Scientist: What is the target, and where does the binder sit on it?

Colleague: It is a Dabb family protein from Eubacteriales. The site is mostly helical, with a few strand residues alongside.

Scientist: The target sequence is: MATYSADIKIGLSNWEVEAMIRHIVMWKFKEGADPSEFLSRLEGLYGTIECIRALSVRRSAVENAEFDAVLTSDFDTLEDVERYKTDPRHMEVAALCKQICVSRCAIDVEV

The starting minibinder, 64 residues long, is: SREERQAERIAALQRILGADGEPESAEPKRLAAQAQAAFDAGDFDRAGELIERTIRLYFPGVQV

Predicted structure:
């Protein structure tokens, strides 16, 4: 007979793992718009805004895809993502995006 | 400093909002003007609140 008690409730794990946050954003741009300045300046935020641990911007490899470009970026915490989003340098870049973006989706995940 | 960061954020918001072609009566523009007025009056707690509200309103989807 197993004496391991099934009555032991699963308690809160004491394992603390310092998770990173991966911030991913995809955009579809207006037909005829040139996103080059937006994407270039977005890449330039890496090394300028210190809380960005990694940043990659890529254009779609497929014509007429649902999305035209993707940002993949890494942060230590969700608080750092908020600091990034409210940085004046990011706000200037986000304003360029707002002019040409027709749709946007985003997700923040633990990694 | 807090004051320097607020001044920079207000200036950025005013420049961005001034260029977007919307009327001065648009809500983000009114909030940014109120943030500037609070900042000029030394009410830095209110200025900070108004800056945050303006950013959240103008850049929807900038959540968490």
């Amino acid at each position: 007979m197993a004496t391991y008690s099934a009555d032991i409730k699963i308690g809160l794990s004491n394992w603390e793992v310092e998770a990173m946050i991966r911030h991913i954003v995809m955009w579809k741009f207006k037909e005829g718009a040139d996103p080059s300045e937006f994407l270039s300046r977005l890449e330039g935020l890496y090394g300028t805004i210190e809380c960005i641990r990694a940043l990659s911007v890529r254009r779609s490899a497929v014509e007429n895809a649902e999305f035209d470009a993707v940002l993949t970026s890494d942060f230590d915490t969700l608080e750092d993502v908020e600091r990034y989003k409210t940085d004046p340098r990011h706000m200037e870049v986000a304003a360029l995006c707002k002019q040409i973006c027709v749709s946007r989706c985003a997700i923040d995940v633990e990694v | 400093s807090r004051e320097e960061r607020q001044a920079e954020r207000i200036a950025a918001l005013q420049r961005i909002l001034g260029a977007d072609g919307e009327p001065e009566s648009a809500e983000p523009k009114r909030l940014a003007a109120q943030a500037q007025a609070a900042f000029d009056a030394g009410d830095f707690d209110r200025a900070g609140e108004l800056i945050e509200r303006t950013i959240r309103l103008y850049f929807p989807g900038v959540q968490v």

How do they meet?

Colleague: Every structure and outcome here is computed rather than measured. The binder's first and third helices gather around target Thr86, Pro88, Met91 and Glu92, while its tail reaches target Lys85 and Arg104. Each variant is compared with the parent, the best design so far.

Scientist: What does Ala12Lys do, in the binder's first helix?

Colleague: Predicted affinity is lower, so the parent stays. Ala12 rests against target Pro88, and the lysine variant cannot be placed reliably. A long, charged side chain may be a poor fit against that nonpolar ring.

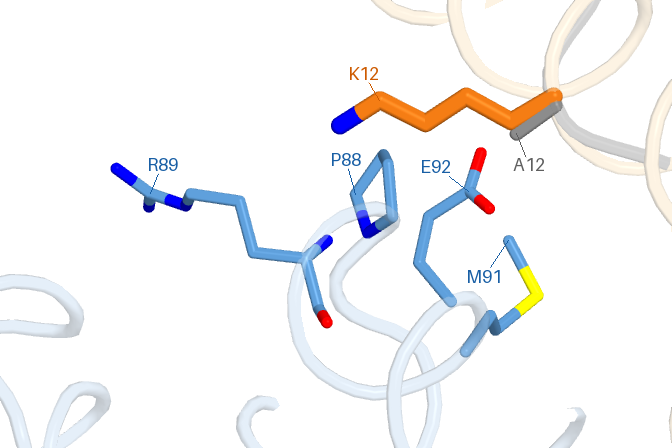
Ala12Lys laid onto the parent's pose, with the old side chain gray, the new one orange, and target Pro88, Arg89, Met91 and Glu92 blue. These views use one predicted model apiece and draw its polar contacts as dashes; a bond that most other predictions lack is treated as absent in the text.

Scientist: And Glu52Leu/Gln63Glu, in the third helix and tail?

Colleague: The pair is predicted to stabilize the complex and is carried forward. Glu52 has no steady partner, whereas leucine grazes target Thr86. Gln63 only brushes target Lys85, but glutamate lies against it and forms a salt bridge. That charge pairing plausibly helps, though neither change is isolated.

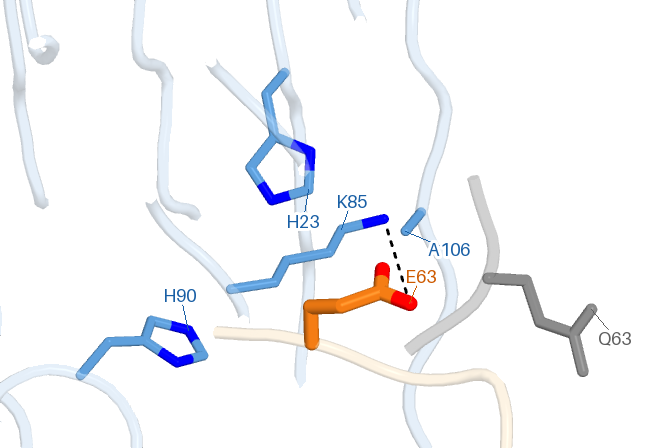
Gln63Glu near target Lys85 and His90, with the old binder laid onto the new pose.

Scientist: What about Arg9Asp, in the first helix?

Colleague: Predicted affinity is about the same, and the parent keeps arginine. Arg9 hydrogen-bonds to the backbone of target Thr86 and touches Pro88 and Met91. Aspartate retains only the Met91 contact, so the others seem dispensable here.

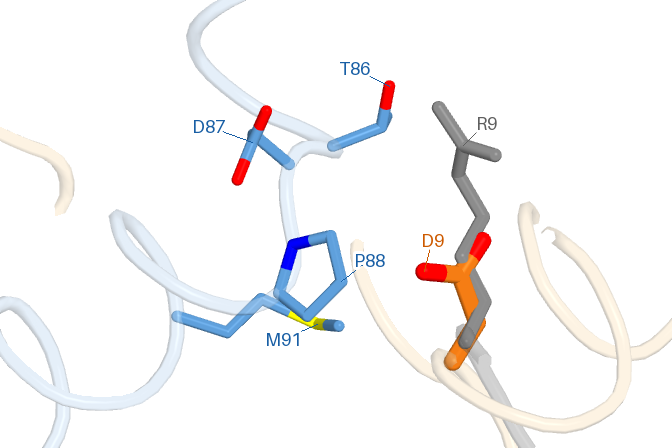
Arg9Asp beside target Thr86, Pro88 and Met91.

Scientist: How does Glu63Arg fare in the tail?

Colleague: It is disfavored by the calculation. Glu63 pairs with target Lys85, while the arginine variant has no dependable pose. Putting a positive charge beside that lysine probably trades attraction for repulsion.

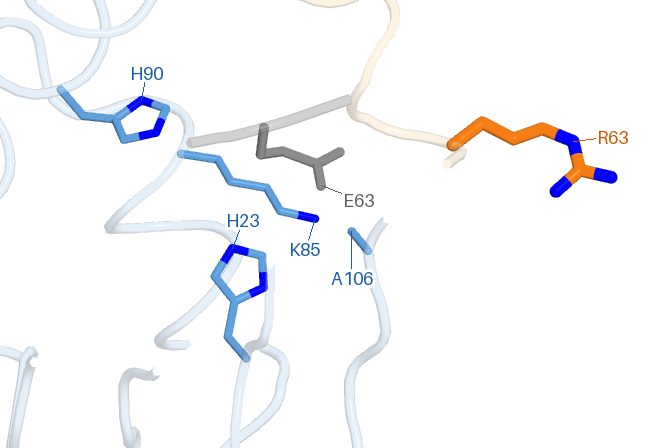
Glu63Arg laid onto the parent's pose near target Lys85 and His90.

Scientist: Take Ala12Val/Ile16Met, both in the first helix.

Colleague: The modelled interaction gets much weaker. In the parent, Ala12 meets target Pro88, and Ile16 covers target Met91, Glu92 and Ala95. The variant's placement is uncertain. Branched valine might crowd the proline, or flexible methionine might fit less snugly, but their effects cannot be separated.

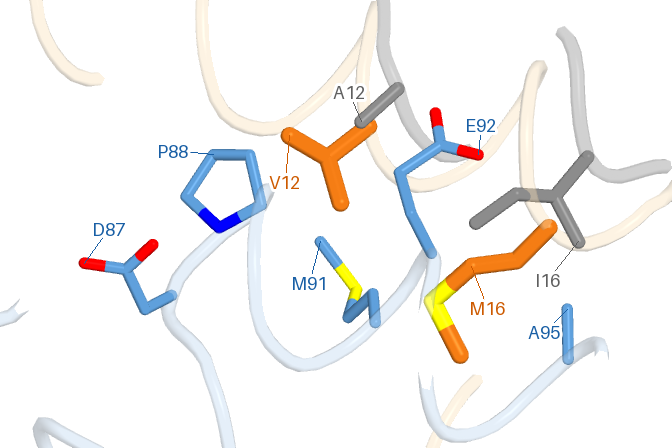
Ala12Val/Ile16Met laid onto the parent's pose by target Pro88, Met91, Glu92 and Ala95.

Scientist: What happens with Arg56Ile/Val64Phe?

Colleague: Together they are predicted to destabilize the complex. Arg56, in the third helix, forms a salt bridge with target Glu82. Val64, at the tail's tip, nestles among target Trp27, Phe38, Leu42, His90 and Cys97. No trustworthy pose emerges for the variant. Losing the charge, overfilling that pocket, or both could be responsible.

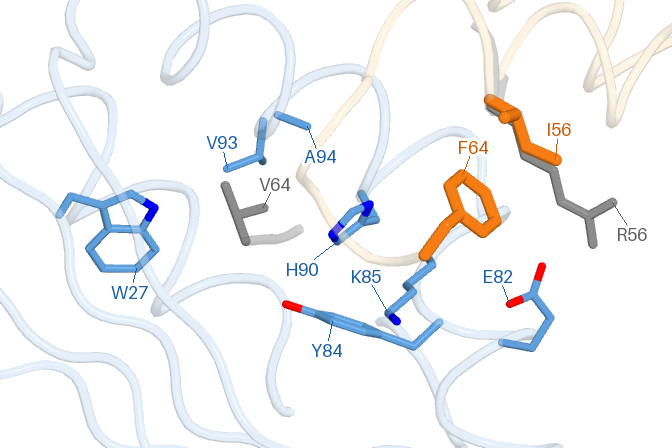
Arg56Ile/Val64Phe laid onto the parent's pose near target Trp27, Glu82 and His90.

Scientist: And Glu8Ile/Phe59Trp, in the first and third helices?

Colleague: Predicted affinity is far lower. Glu8 only skims target Pro88, while Phe59 lies across target Met91, Ala94 and Ala95. The variant has no clear docking position. Tryptophan may be too large for that patch, though Glu8Ile could contribute too.

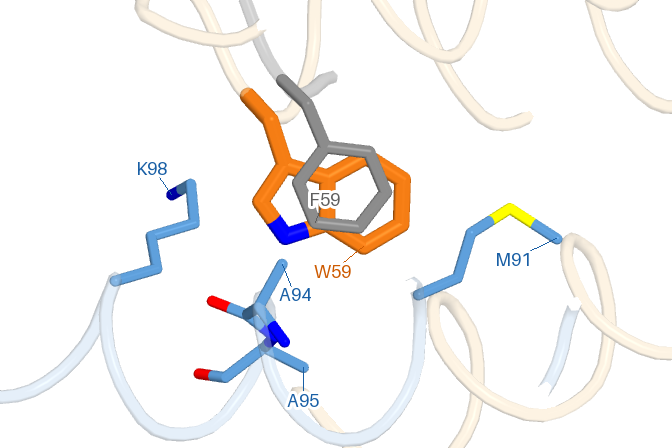
Phe59Trp beside target Met91, Ala94, Ala95 and Lys98.

Scientist: What does Gln6Asn do, early in the first helix?

Colleague: It is favored by the calculation and becomes part of the parent. Neither glutamine nor the shorter asparagine steadily contacts the target. Binder Arg9 gains a hydrogen bond to target Thr86, so the benefit may be indirect.

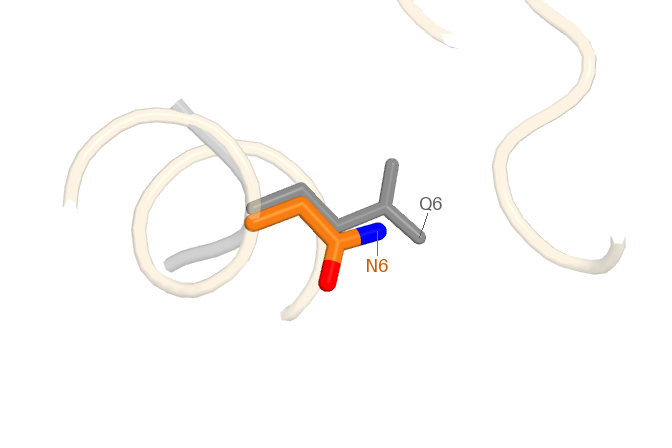
Gln6Asn, with no target residue close enough to draw.

Scientist: How about Phe59Gln?

Colleague: This is predicted to destabilize the complex greatly. The parent's ring covers target Met91, Ala94 and Ala95, and with glutamine the binding arrangement is unresolved. A polar amide is probably a poor partner for those nonpolar side chains.

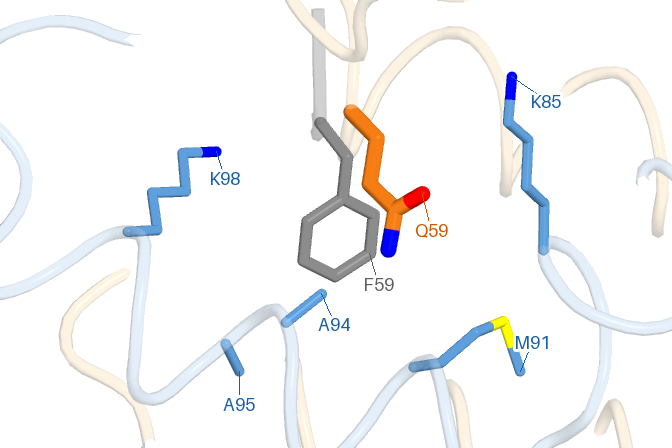
Phe59Gln near target Met91, Ala94 and Ala95.

Scientist: And Phe59Ile?

Colleague: The modelled interaction gets weaker. Isoleucine keeps the contact with target Met91 but loses Ala94 and Ala95. Binder Arg9 also leaves Met91, and binder Tyr58 loses its backbone hydrogen bond to target Lys98. Being hydrophobic seems insufficient without phenylalanine's reach and flat shape.

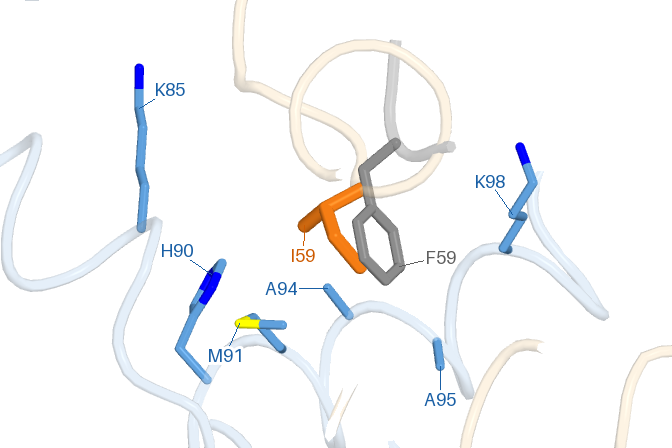
Phe59Ile beside target Met91, Ala94, Ala95 and Lys98.

Scientist: What comes of Phe59Arg/Glu63Asp?

Colleague: The calculation strongly disfavors it and settles on no reliable pose. Arginine puts a charge where Phe59 meets the nonpolar patch. In this parent, Glu63 touches target Ala94 and makes a backbone hydrogen bond to target Arg104, an arrangement the shorter aspartate might disturb. Losing the ring fits the earlier results, but the blame may be shared.

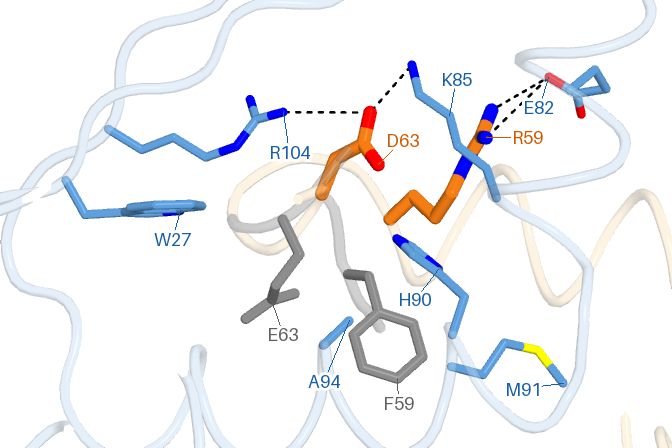
Phe59Arg/Glu63Asp among target Lys85, Met91, Ala94 and Arg104.

Scientist: What about Pro60Glu, where the tail begins?

Colleague: Predicted affinity is much higher, making this variant the parent. Neither residue has a lasting target contact, but binder Val64 gains a backbone hydrogen bond to target His23 and a contact with Ala94. Proline restricts the backbone, so replacing it may let the tail settle more fully.

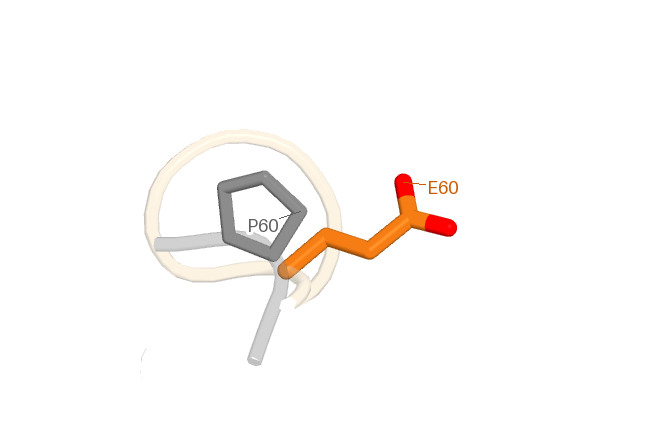
Pro60Glu, with no target residue near enough to show.

Scientist: And Arg5Trp, in the first helix?

Colleague: The modelled interaction gets stronger, and the change is kept. Arg5 has no consistent partner, while tryptophan lightly touches target Thr86. Meanwhile, binder Arg9 loses a hydrogen bond to Thr86 and its contact with target Met91, and binder Val64 leaves target Trp27. These contacts do not explain the gain.

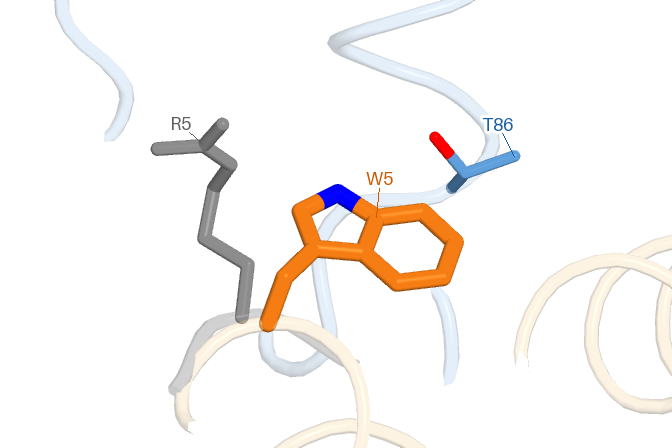
Arg5Trp beside target Thr86.

Scientist: How does Leu13Lys fare, further along that helix?

Colleague: It is heavily disfavored by the calculation. Leu13 presses against target Met91, and the lysine variant cannot be positioned with certainty. The likely cost is burying a charge where two nonpolar side chains meet.

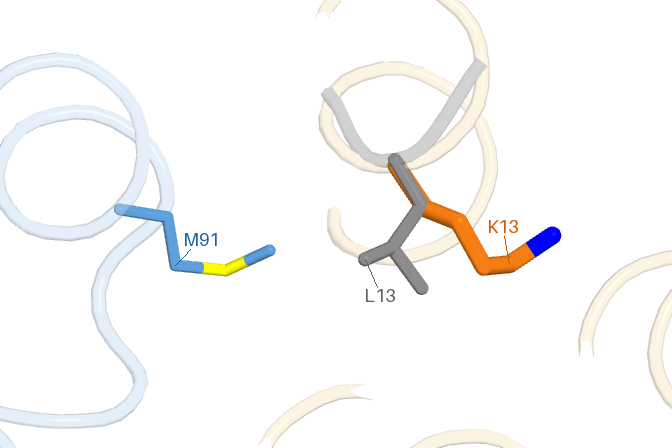
Leu13Lys beside target Met91.

Scientist: What does Arg9Val do?

Colleague: Predicted affinity is far lower. Arg9 still hydrogen-bonds to the backbone of target Thr86 and touches Pro88. Valine touches Pro88 and Met91 without that bond. Yet aspartate also lacks it, at no evident cost in an earlier parent, so the bond alone is an incomplete explanation. Valine's branching may suit this helix poorly.

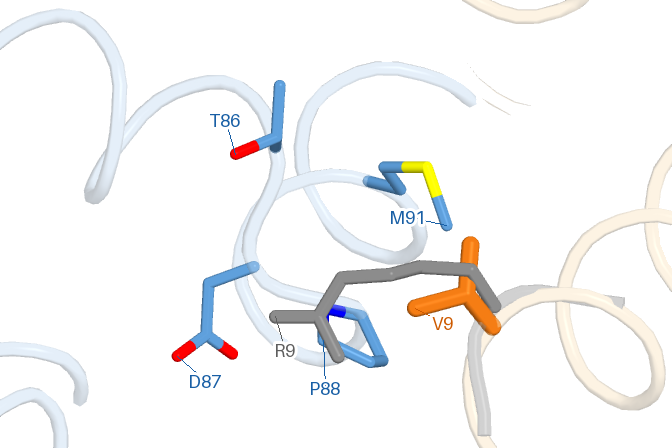
Arg9Val near target Thr86, Pro88 and Met91.

Scientist: And Ala12Leu/Leu52Arg, in the first and third helices?

Colleague: They are predicted to destabilize the complex, so the parent stands. Leu12 reaches beyond alanine's partner, target Pro88, to Met91 and Glu92. Position 52 swaps a faint contact with target Thr86 for one with Glu82. Binder Glu8 now leans on Pro88, and binder Glu60 gains a backbone hydrogen bond to target Arg104, but binder Ile16 loses Glu92. Leucine may crowd its neighbor, although either change could be responsible.

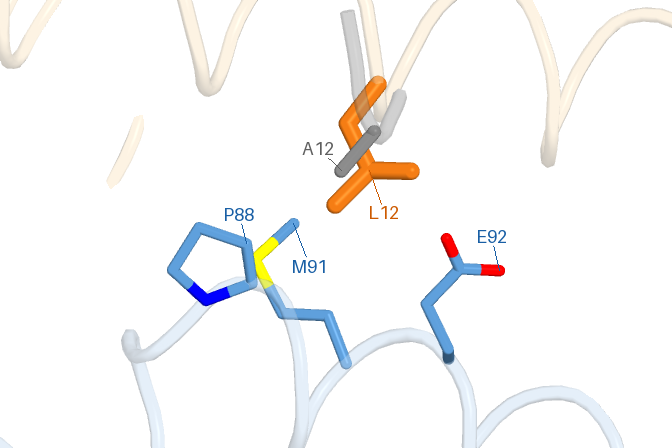
Ala12Leu beside target Pro88, Met91 and Glu92.

Scientist: Which design ranks best overall?

Colleague: The one carrying Arg5Trp/Gln6Asn/Glu52Leu/Pro60Glu/Gln63Glu, whose predicted affinity is far higher than the starting design's and whose interface is modelled with confidence. Its sequence is: SREEWNAERIAALQRILGADGEPESAEPKRLAAQAQAAFDAGDFDRAGELILRTIRLYFEGVEV

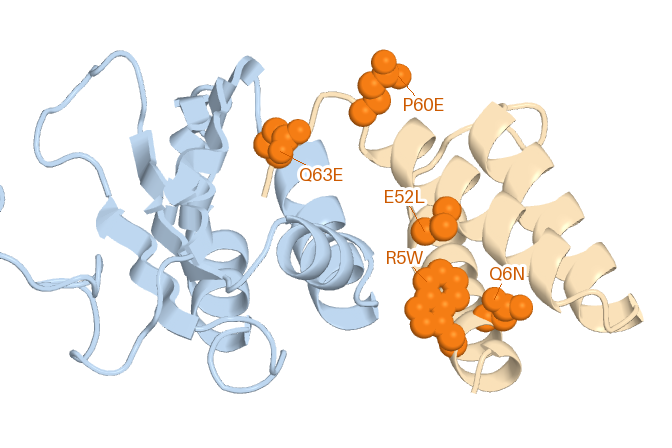
The final complex, with the target pale blue, the binder pale orange, and side chains that differ from the start as orange spheres.

Scientist: So what does this target want from a binder?

Colleague: The predictions favor a nonpolar cluster around target Met91, made of binder Leu13, Ile16, Ile55 and Phe59, with phenylalanine ahead of every replacement tried. They lean toward a small residue at binder position 12, facing target Pro88. Polar contacts border this core: binder Arg9 with the backbone of target Thr86, binder Arg15 with target Glu92, and the backbone of binder Tyr58 with target Lys98.

In the tail, they favor glutamate over proline at 60, glutamate at 63 near target Lys85, and probably a compact hydrophobic residue at 64, by target Phe38 and Leu42. Trp5 and Asn6 are favored too, despite little or no direct contact. The calculations argue against lysine at 12 or 13, valine at 9, arginine at 63, and a polar or smaller side chain at 59.